Biochemist: The target is a VapC family toxin from a type II toxin-antitoxin system of Mucilaginibacter: MQFLIDTHVLIWYLDGSEKLPDRIRNIINDTDNDIIVSIVSLWEVVIKTSKHKRLSIDITFADVYNHIVDRDYLLLNVSLQHLNTLETLTLHHGDPFDRMLIAQALTEGLTIISADRQFDAYPANVSW

The starting nanobody, numbered sequentially rather than by an antibody scheme, is: QVQLVESGGGLVQPGGSLRLSCAASGITISDNRIGWYRQAPGKQRELVARSTSSDTTNYADSVKGRFTISRDNDKSTVYLQMNSLKPEDTAVYYCNIILDPIVGGLNERSWGQGTQVTVSS

Folding the sequences together gives this model.
Amino acid sequence: MQFLIDTHVLIWYLDGSEKLPDRIRNIINDTDNDIIVSIVSLWEVVIKTSKHKRLSIDITFADVYNHIVDRDYLLLNVSLQHLNTLETLTLHHGDPFDRMLIAQALTEGLTIISADRQFDAYPANVSW
Amino acid sequence: QVQLVESGGGLVQPGGSLRLSCAASGITISDNRIGWYRQAPGKQRELVARSTSSDTTNYADSVKGRFTISRDNDKSTVYLQMNSLKPEDTAVYYCNIILDPIVGGLNERSWGQGTQVTVSS
């Protein structure tokens, strides 16, 4: 199965955080699944590390990128179709990174792995 | 359409060597991520080796120092040199390529049909 993971899930996985439930860690570890990371999540990581507010992140952009390569994750780049979908989304107080992930998931027919309950307001398939 | 054909598998004694080849058609391999996976009986498929477009390589811990991935871009062929083979290396070996689409969107993964490697005395 194919799963689009959000930025927090990616970071919690890399940190070995207890915030990531064992069920979700097993999905990510299952080699029969394709794990998909959006370029938007990489952009969010860069923004957060460049703000000099590194309180919750010991992980660099290089660590994230190397992990994607090491685990053979699929990268999801932004397409014009993703932007068309984003334009049609109703605002539900989500952040711009989350709204782009939702647009991409809807466009590509992907299940999102996220702990953020605000995703439930959108017609995307969400797993937690 | 991308097609991947593996060859070079067979029966070999412990301590022996094999060289697997993966011929790609319908694509230039130089800009794509290419890997070798294997699946032993009753086990999940695992990544053995990968090579990126920047020639960075990575290996599963169980094969480090024994296996080497390489490319021949002129022949659109990827190789896996397997040395010091052990019975635990017995598996079907699969070539895998990940393509980045020109217009954006999701990377595309393609698999070969696999080649059997058996390490047995």

Structural biologist: All structures and binding changes here are computed predictions, not laboratory measurements.

Biochemist: Take aspartate in place of the binder's Gly105, a CDR3 residue whose backbone hydrogen-bonds to that of target Asn77. Is that positive, negative or null for affinity?

Structural biologist: Strongly negative, the prediction says. No reliable binding pose emerges. The loop may need glycine's small size or backbone freedom to lie against the target. The starting design remains our reference, the best so far.

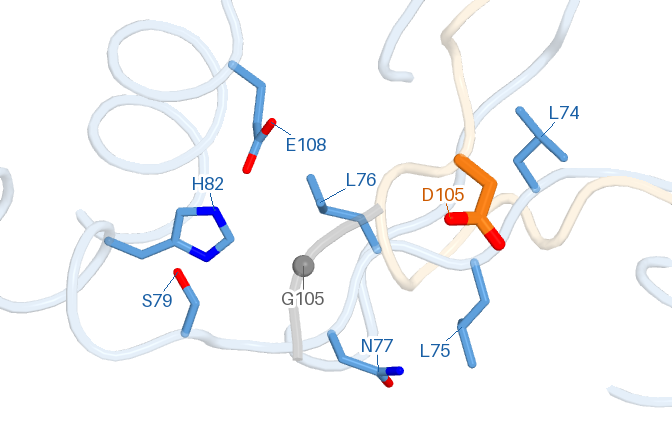
Aspartate in place of Gly105, overlaid on the reference pose near target Leu76, Asn77 and Glu108, with the old side chain gray, the new one orange and target residues blue. In every panel, a dashed line is a polar contact in that particular model; the description keeps to bonds found in a majority of the models.

Biochemist: Val103 in CDR3 has no lasting contact with the target. What's leucine in its place likely to do to binding?

Structural biologist: Enhance it, by prediction. Leucine only grazes target Val78 and Ser79. Binder Arg33 gains a salt bridge to target Asp72, while binder Arg50 loses its contacts with target Val69 and Asp70, so the benefit may be indirect. This mutant becomes the reference.

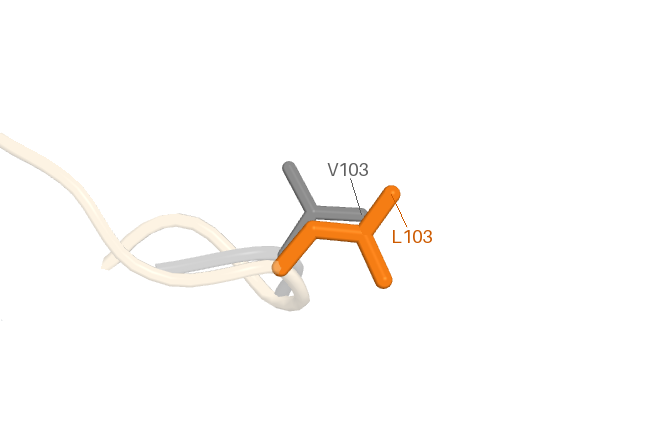
Leucine in place of Val103, with no target residue near enough to draw.

Biochemist: Arg109 in CDR3 forms salt bridges with target Asp34 and Asp72, hydrogen-bonds to the Asp72 backbone and rests against Leu74. Is binding worse or better with lysine in its place?

Structural biologist: Predicted to be worse. Lysine still reaches target Asp34 and Leu74, but loses both links to Asp72. Binder Arg33 also loses its salt bridge there, although it now touches target Val69, and binder Ile98 touches target Asp72. Arginine's broad, charged tip probably spans the two aspartates as lysine cannot, and it stays.

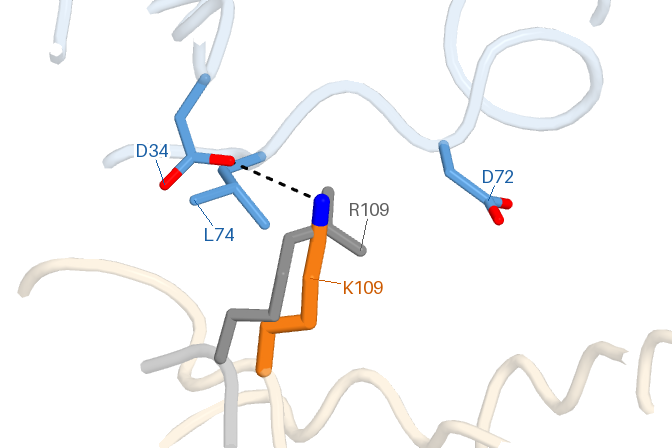
Lysine in place of Arg109, with target Asp34, Asp72 and Leu74.

Biochemist: Thr52 in CDR2 makes no consistent target contact. Is a mutant with isoleucine in its place likely to gain or lose affinity?

Structural biologist: Likely neither; predicted affinity holds about level. Isoleucine meets target Val69, but that hydrophobic contact apparently adds little. The reference keeps threonine.

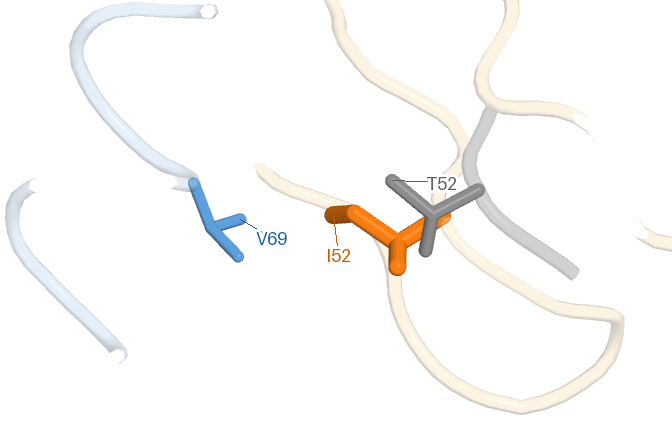
Isoleucine in place of Thr52, beside target Val69.

Biochemist: Asn107 in CDR3 lies against target Leu74 and Leu75 and hydrogen-bonds to the Leu75 backbone, partly through its own backbone. How do you rate glutamate in its place: positive, negative or null?

Structural biologist: Positive for predicted affinity. Glutamate makes the same contacts, and binder Leu106 loses touch with target Leu74, so the contacts don't explain the gain. Glu107 joins Leu103 in the reference.

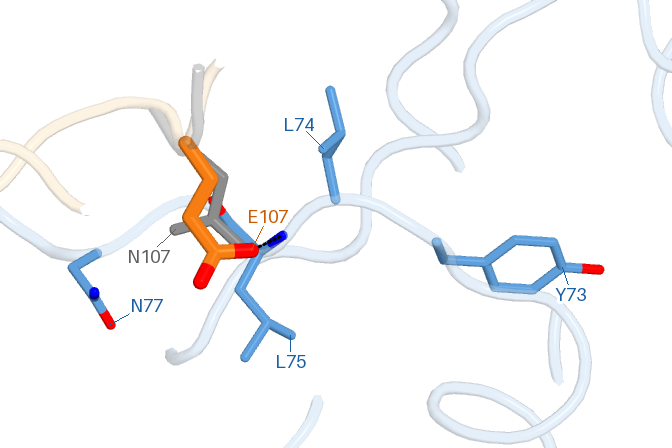
Glutamate in place of Asn107, with target Tyr73, Leu74, Leu75 and Asn77.

Biochemist: In CDR3, Ile98 sits against target Leu74, and Gly104 brushes target Asn77, Val78 and Ser79. What are valine in place of Ile98 and aspartate in place of Gly104 likely to do together?

Structural biologist: Greatly diminish predicted binding. The mutant has no dependable pose. A shorter side chain could weaken packing, or aspartate could disturb the loop, but their effects can't be separated. Neither is kept.

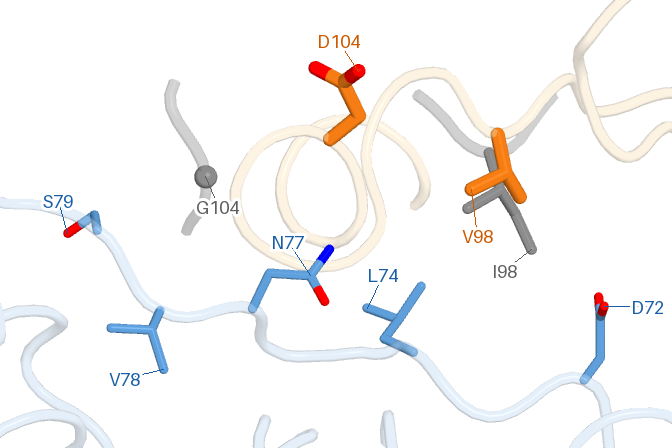
Valine in place of Ile98 and aspartate in place of Gly104, overlaid on the reference pose near target Leu74, Asn77, Val78 and Ser79.

Biochemist: Binder Gly105 still pairs its backbone with target Asn77. On the present reference, is binding worse or better with aspartate in its place?

Structural biologist: Far worse in the prediction, again without a trustworthy pose. The replacements at binder positions 103 and 107 apparently do nothing to accommodate aspartate here. Glycine stays.

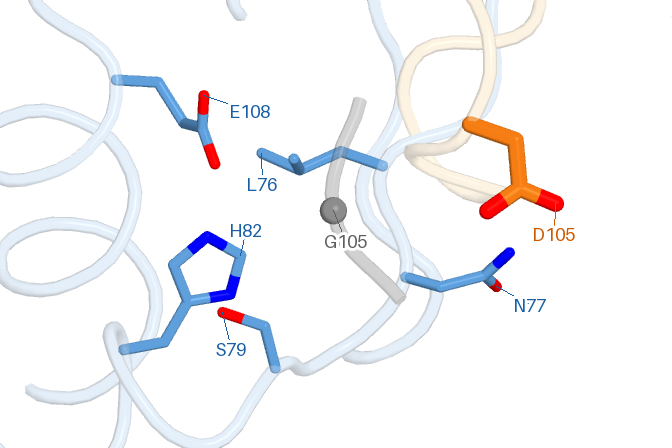
Aspartate in place of Gly105, overlaid on the reference pose near target Leu76, Asn77, His82 and Glu108.

Biochemist: With tyrosine in place of binder Ile98, which leans on target Leu74, is the mutant likely to gain or lose affinity?

Structural biologist: It is expected to lose a great deal. Tyrosine keeps the Leu74 contact and adds packing and a hydrogen bond with target Asp72. However, binder Arg33 and Leu47 lose their contacts with that aspartate, and binder Arg45 loses its backbone hydrogen bond to target Thr31. The bulky ring probably displaces more useful interactions, and the reference retains isoleucine.

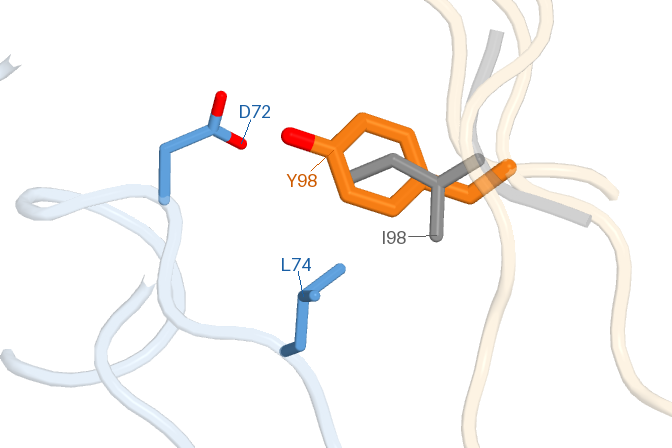
Tyrosine in place of Ile98, with target Asp72 and Leu74.

Biochemist: Binder Glu107 lies along target Leu74 and Leu75, hydrogen-bonding to the latter's backbone. Rate leucine in its place as positive, negative or null.

Structural biologist: Sharply negative for computed affinity, with no convincing pose. Since asparagine and glutamate both fit, this position may need a polar side chain despite its hydrophobic neighbours. Glutamate remains.

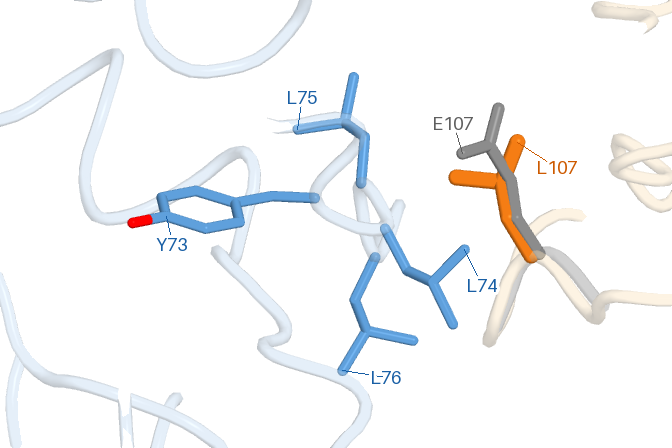
Leucine in place of Glu107, with target Tyr73, Leu74, Leu75 and Leu76.

Biochemist: Leu106 in CDR3 nestles against target Ile36 and Leu76. What's isoleucine in its place likely to do to binding?

Structural biologist: Little or nothing, as modelled. Isoleucine keeps those contacts and adds target Leu74, Glu108 and Leu110. Either aliphatic side chain seems to cover this largely hydrophobic patch adequately. The reference keeps leucine.

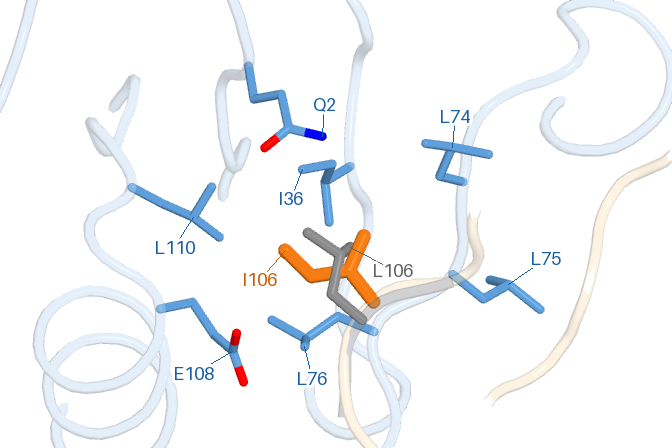
Isoleucine in place of Leu106, with target Ile36, Leu74, Leu76, Glu108 and Leu110.

Biochemist: Arg33 in CDR1 forms a salt bridge with target Asp72 and hydrogen-bonds to the Tyr73 backbone. Is binding worse or better with lysine there, plus glutamate in place of Leu106, which covers target Ile36 and Leu76?

Structural biologist: Predicted to be much worse, and no pose is reliable. Putting a charge on a hydrophobic patch is plausibly costly, and lysine may not reproduce arginine's bonds. Either could be responsible, and both are dropped.

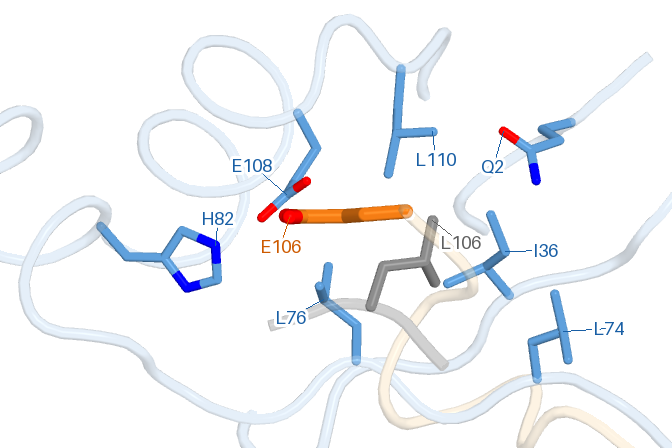
Glutamate in place of Leu106, overlaid on the reference pose near target Ile36, Leu74, Leu76 and Glu108.

Biochemist: Consider glutamate in place of binder Arg109, which bridges target Asp34 and Asp72 and touches Leu74. Is affinity likely to rise or fall?

Structural biologist: It is predicted to fall steeply. The complex has no clear arrangement, probably because the reversed charge repels both aspartates. Arginine stays.

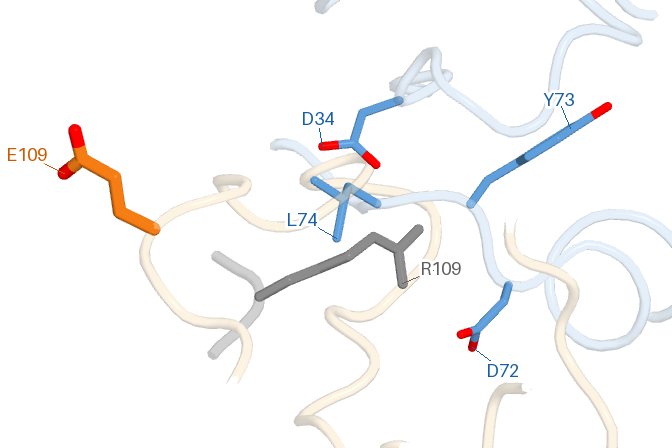
Glutamate in place of Arg109, overlaid on the reference pose near target Asp34, Asp72, Tyr73 and Leu74.

Biochemist: Binder Leu106 touches target Ile36 and Leu76, while binder Glu107 engages target Leu74 and Leu75. Is tyrosine in place of Leu106, with glutamine in place of Glu107, positive, negative or null?

Structural biologist: Heavily negative for modelled affinity. Glutamine preserves glutamate's contacts, and tyrosine keeps leucine's while adding target Gln2, Glu108 and Leu110. Packing on target Asp72 shifts from binder Leu47 to Arg109. These contacts don't explain so large a loss or single out either replacement. Neither carries forward.

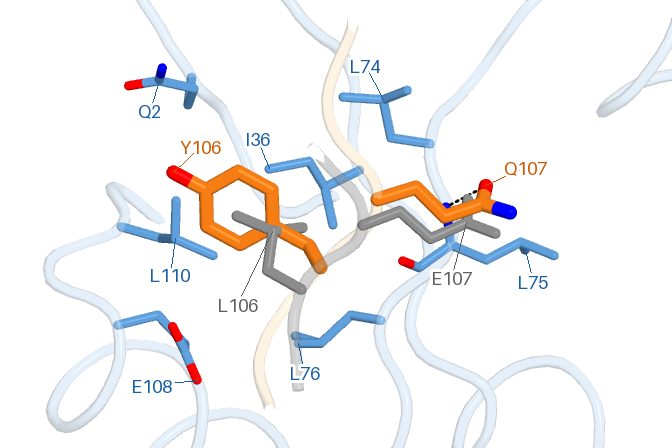
Tyrosine in place of Leu106 and glutamine in place of Glu107, with target Gln2, Ile36, Leu74, Leu75 and Leu76.

Biochemist: Asn58 in CDR2 rests on target Asp70, and binder Gly105 bonds to target Asn77. What are threonine in place of Asn58 and asparagine in place of Gly105 likely to do?

Structural biologist: Severely diminish predicted binding, leaving no credible pose. Given the aspartate mutants, I suspect the loss of glycine, although this pair doesn't isolate it. The reference is unchanged.

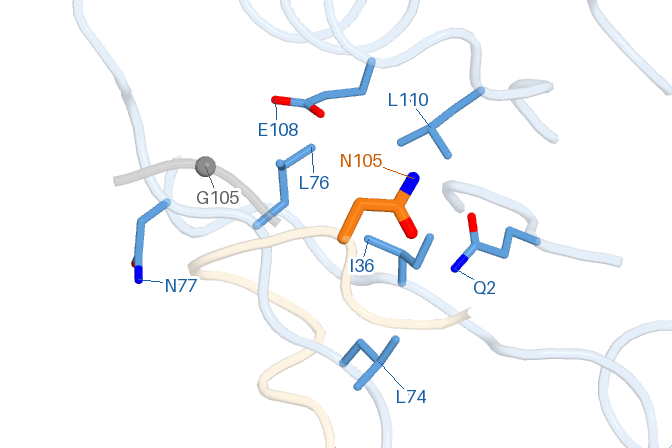
Asparagine in place of Gly105, overlaid on the reference pose near target Ile36, Leu76, Asn77 and Glu108.

Biochemist: Arg50 in CDR2 forms a salt bridge with target Asp72. Is binding worse or better with tyrosine there, plus glutamate in place of Gly105, the backbone partner of target Asn77?

Structural biologist: Far worse, as computed, with the pose uncertain. Losing glycine may again be enough, but tyrosine also removes a positive charge facing an aspartate. Neither replacement is retained.

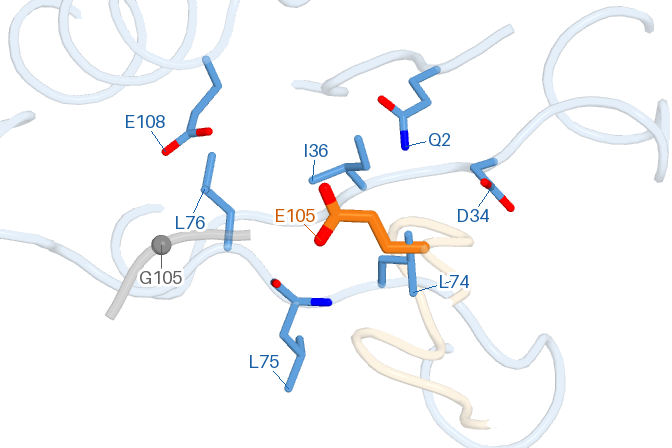
Glutamate in place of Gly105, overlaid on the reference pose near target Ile36, Leu74, Leu76 and Glu108.

Biochemist: Binder Asn58 contacts target Asp70, and binder Leu103 skims target Val78 and Ser79. With threonine in place of Asn58 and glycine in place of Leu103, is the mutant likely to gain or lose affinity?

Structural biologist: It is predicted to gain. Threonine keeps the packing and adds a hydrogen bond to target Asp70, while glycine lightly contacts target Val78, Ser79 and Leu80. The new bond or a more flexible loop could help, but neither can take sole credit. Both enter the reference.

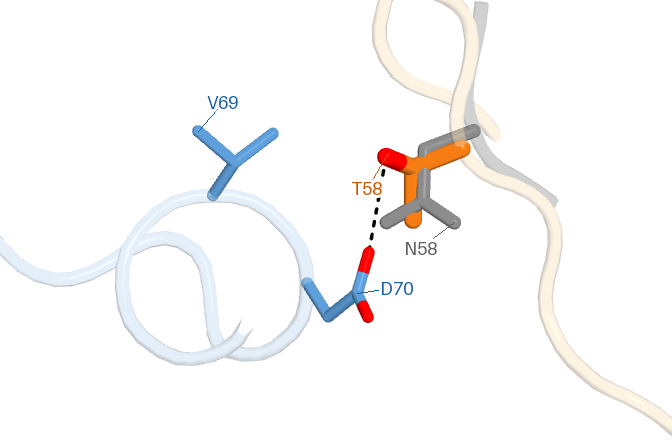
Threonine in place of Asn58, with target Val69 and Asp70.

Biochemist: Which design is best overall?

Structural biologist: That one, with threonine in place of Asn58, glycine in place of the original Val103 and glutamate in place of Asn107. Its interface is confidently modelled, and its predicted binding is far better than the starting design's: QVQLVESGGGLVQPGGSLRLSCAASGITISDNRIGWYRQAPGKQRELVARSTSSDTTTYADSVKGRFTISRDNDKSTVYLQMNSLKPEDTAVYYCNIILDPIGGGLEERSWGQGTQVTVSS

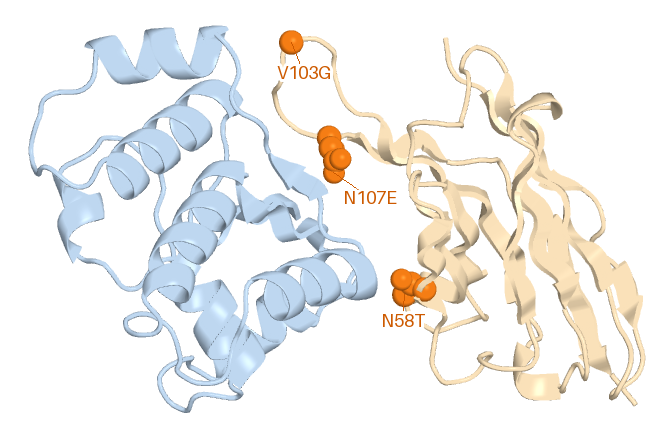
The final complex, with the target pale blue, the binder pale orange and side chains that differ from the start as orange spheres.

Biochemist: What does this target want from a binder?

Structural biologist: The predictions favor arginines facing its acidic patch. Binder Arg33, Arg50 and Arg109 converge on target Asp72, supported by framework Tyr37 and Leu47, and Arg109 also reaches target Asp34. The binder's small, polar Thr58 meets target Asp70.

They also favor CDR3 lying along target Leu74 to Asn77. On the binder, that means glycine at 105 and a polar residue, preferably glutamate, at 107 for the backbone pairing, with isoleucine at 98 and leucine or isoleucine at 106 for hydrophobic packing.

They argue against replacing the binder's Gly105, and against tyrosine at 98, leucine at 107, and glutamate or even lysine at 109. Extra contacts alone are a poor guide, particularly when they come at the expense of the network around target Asp72.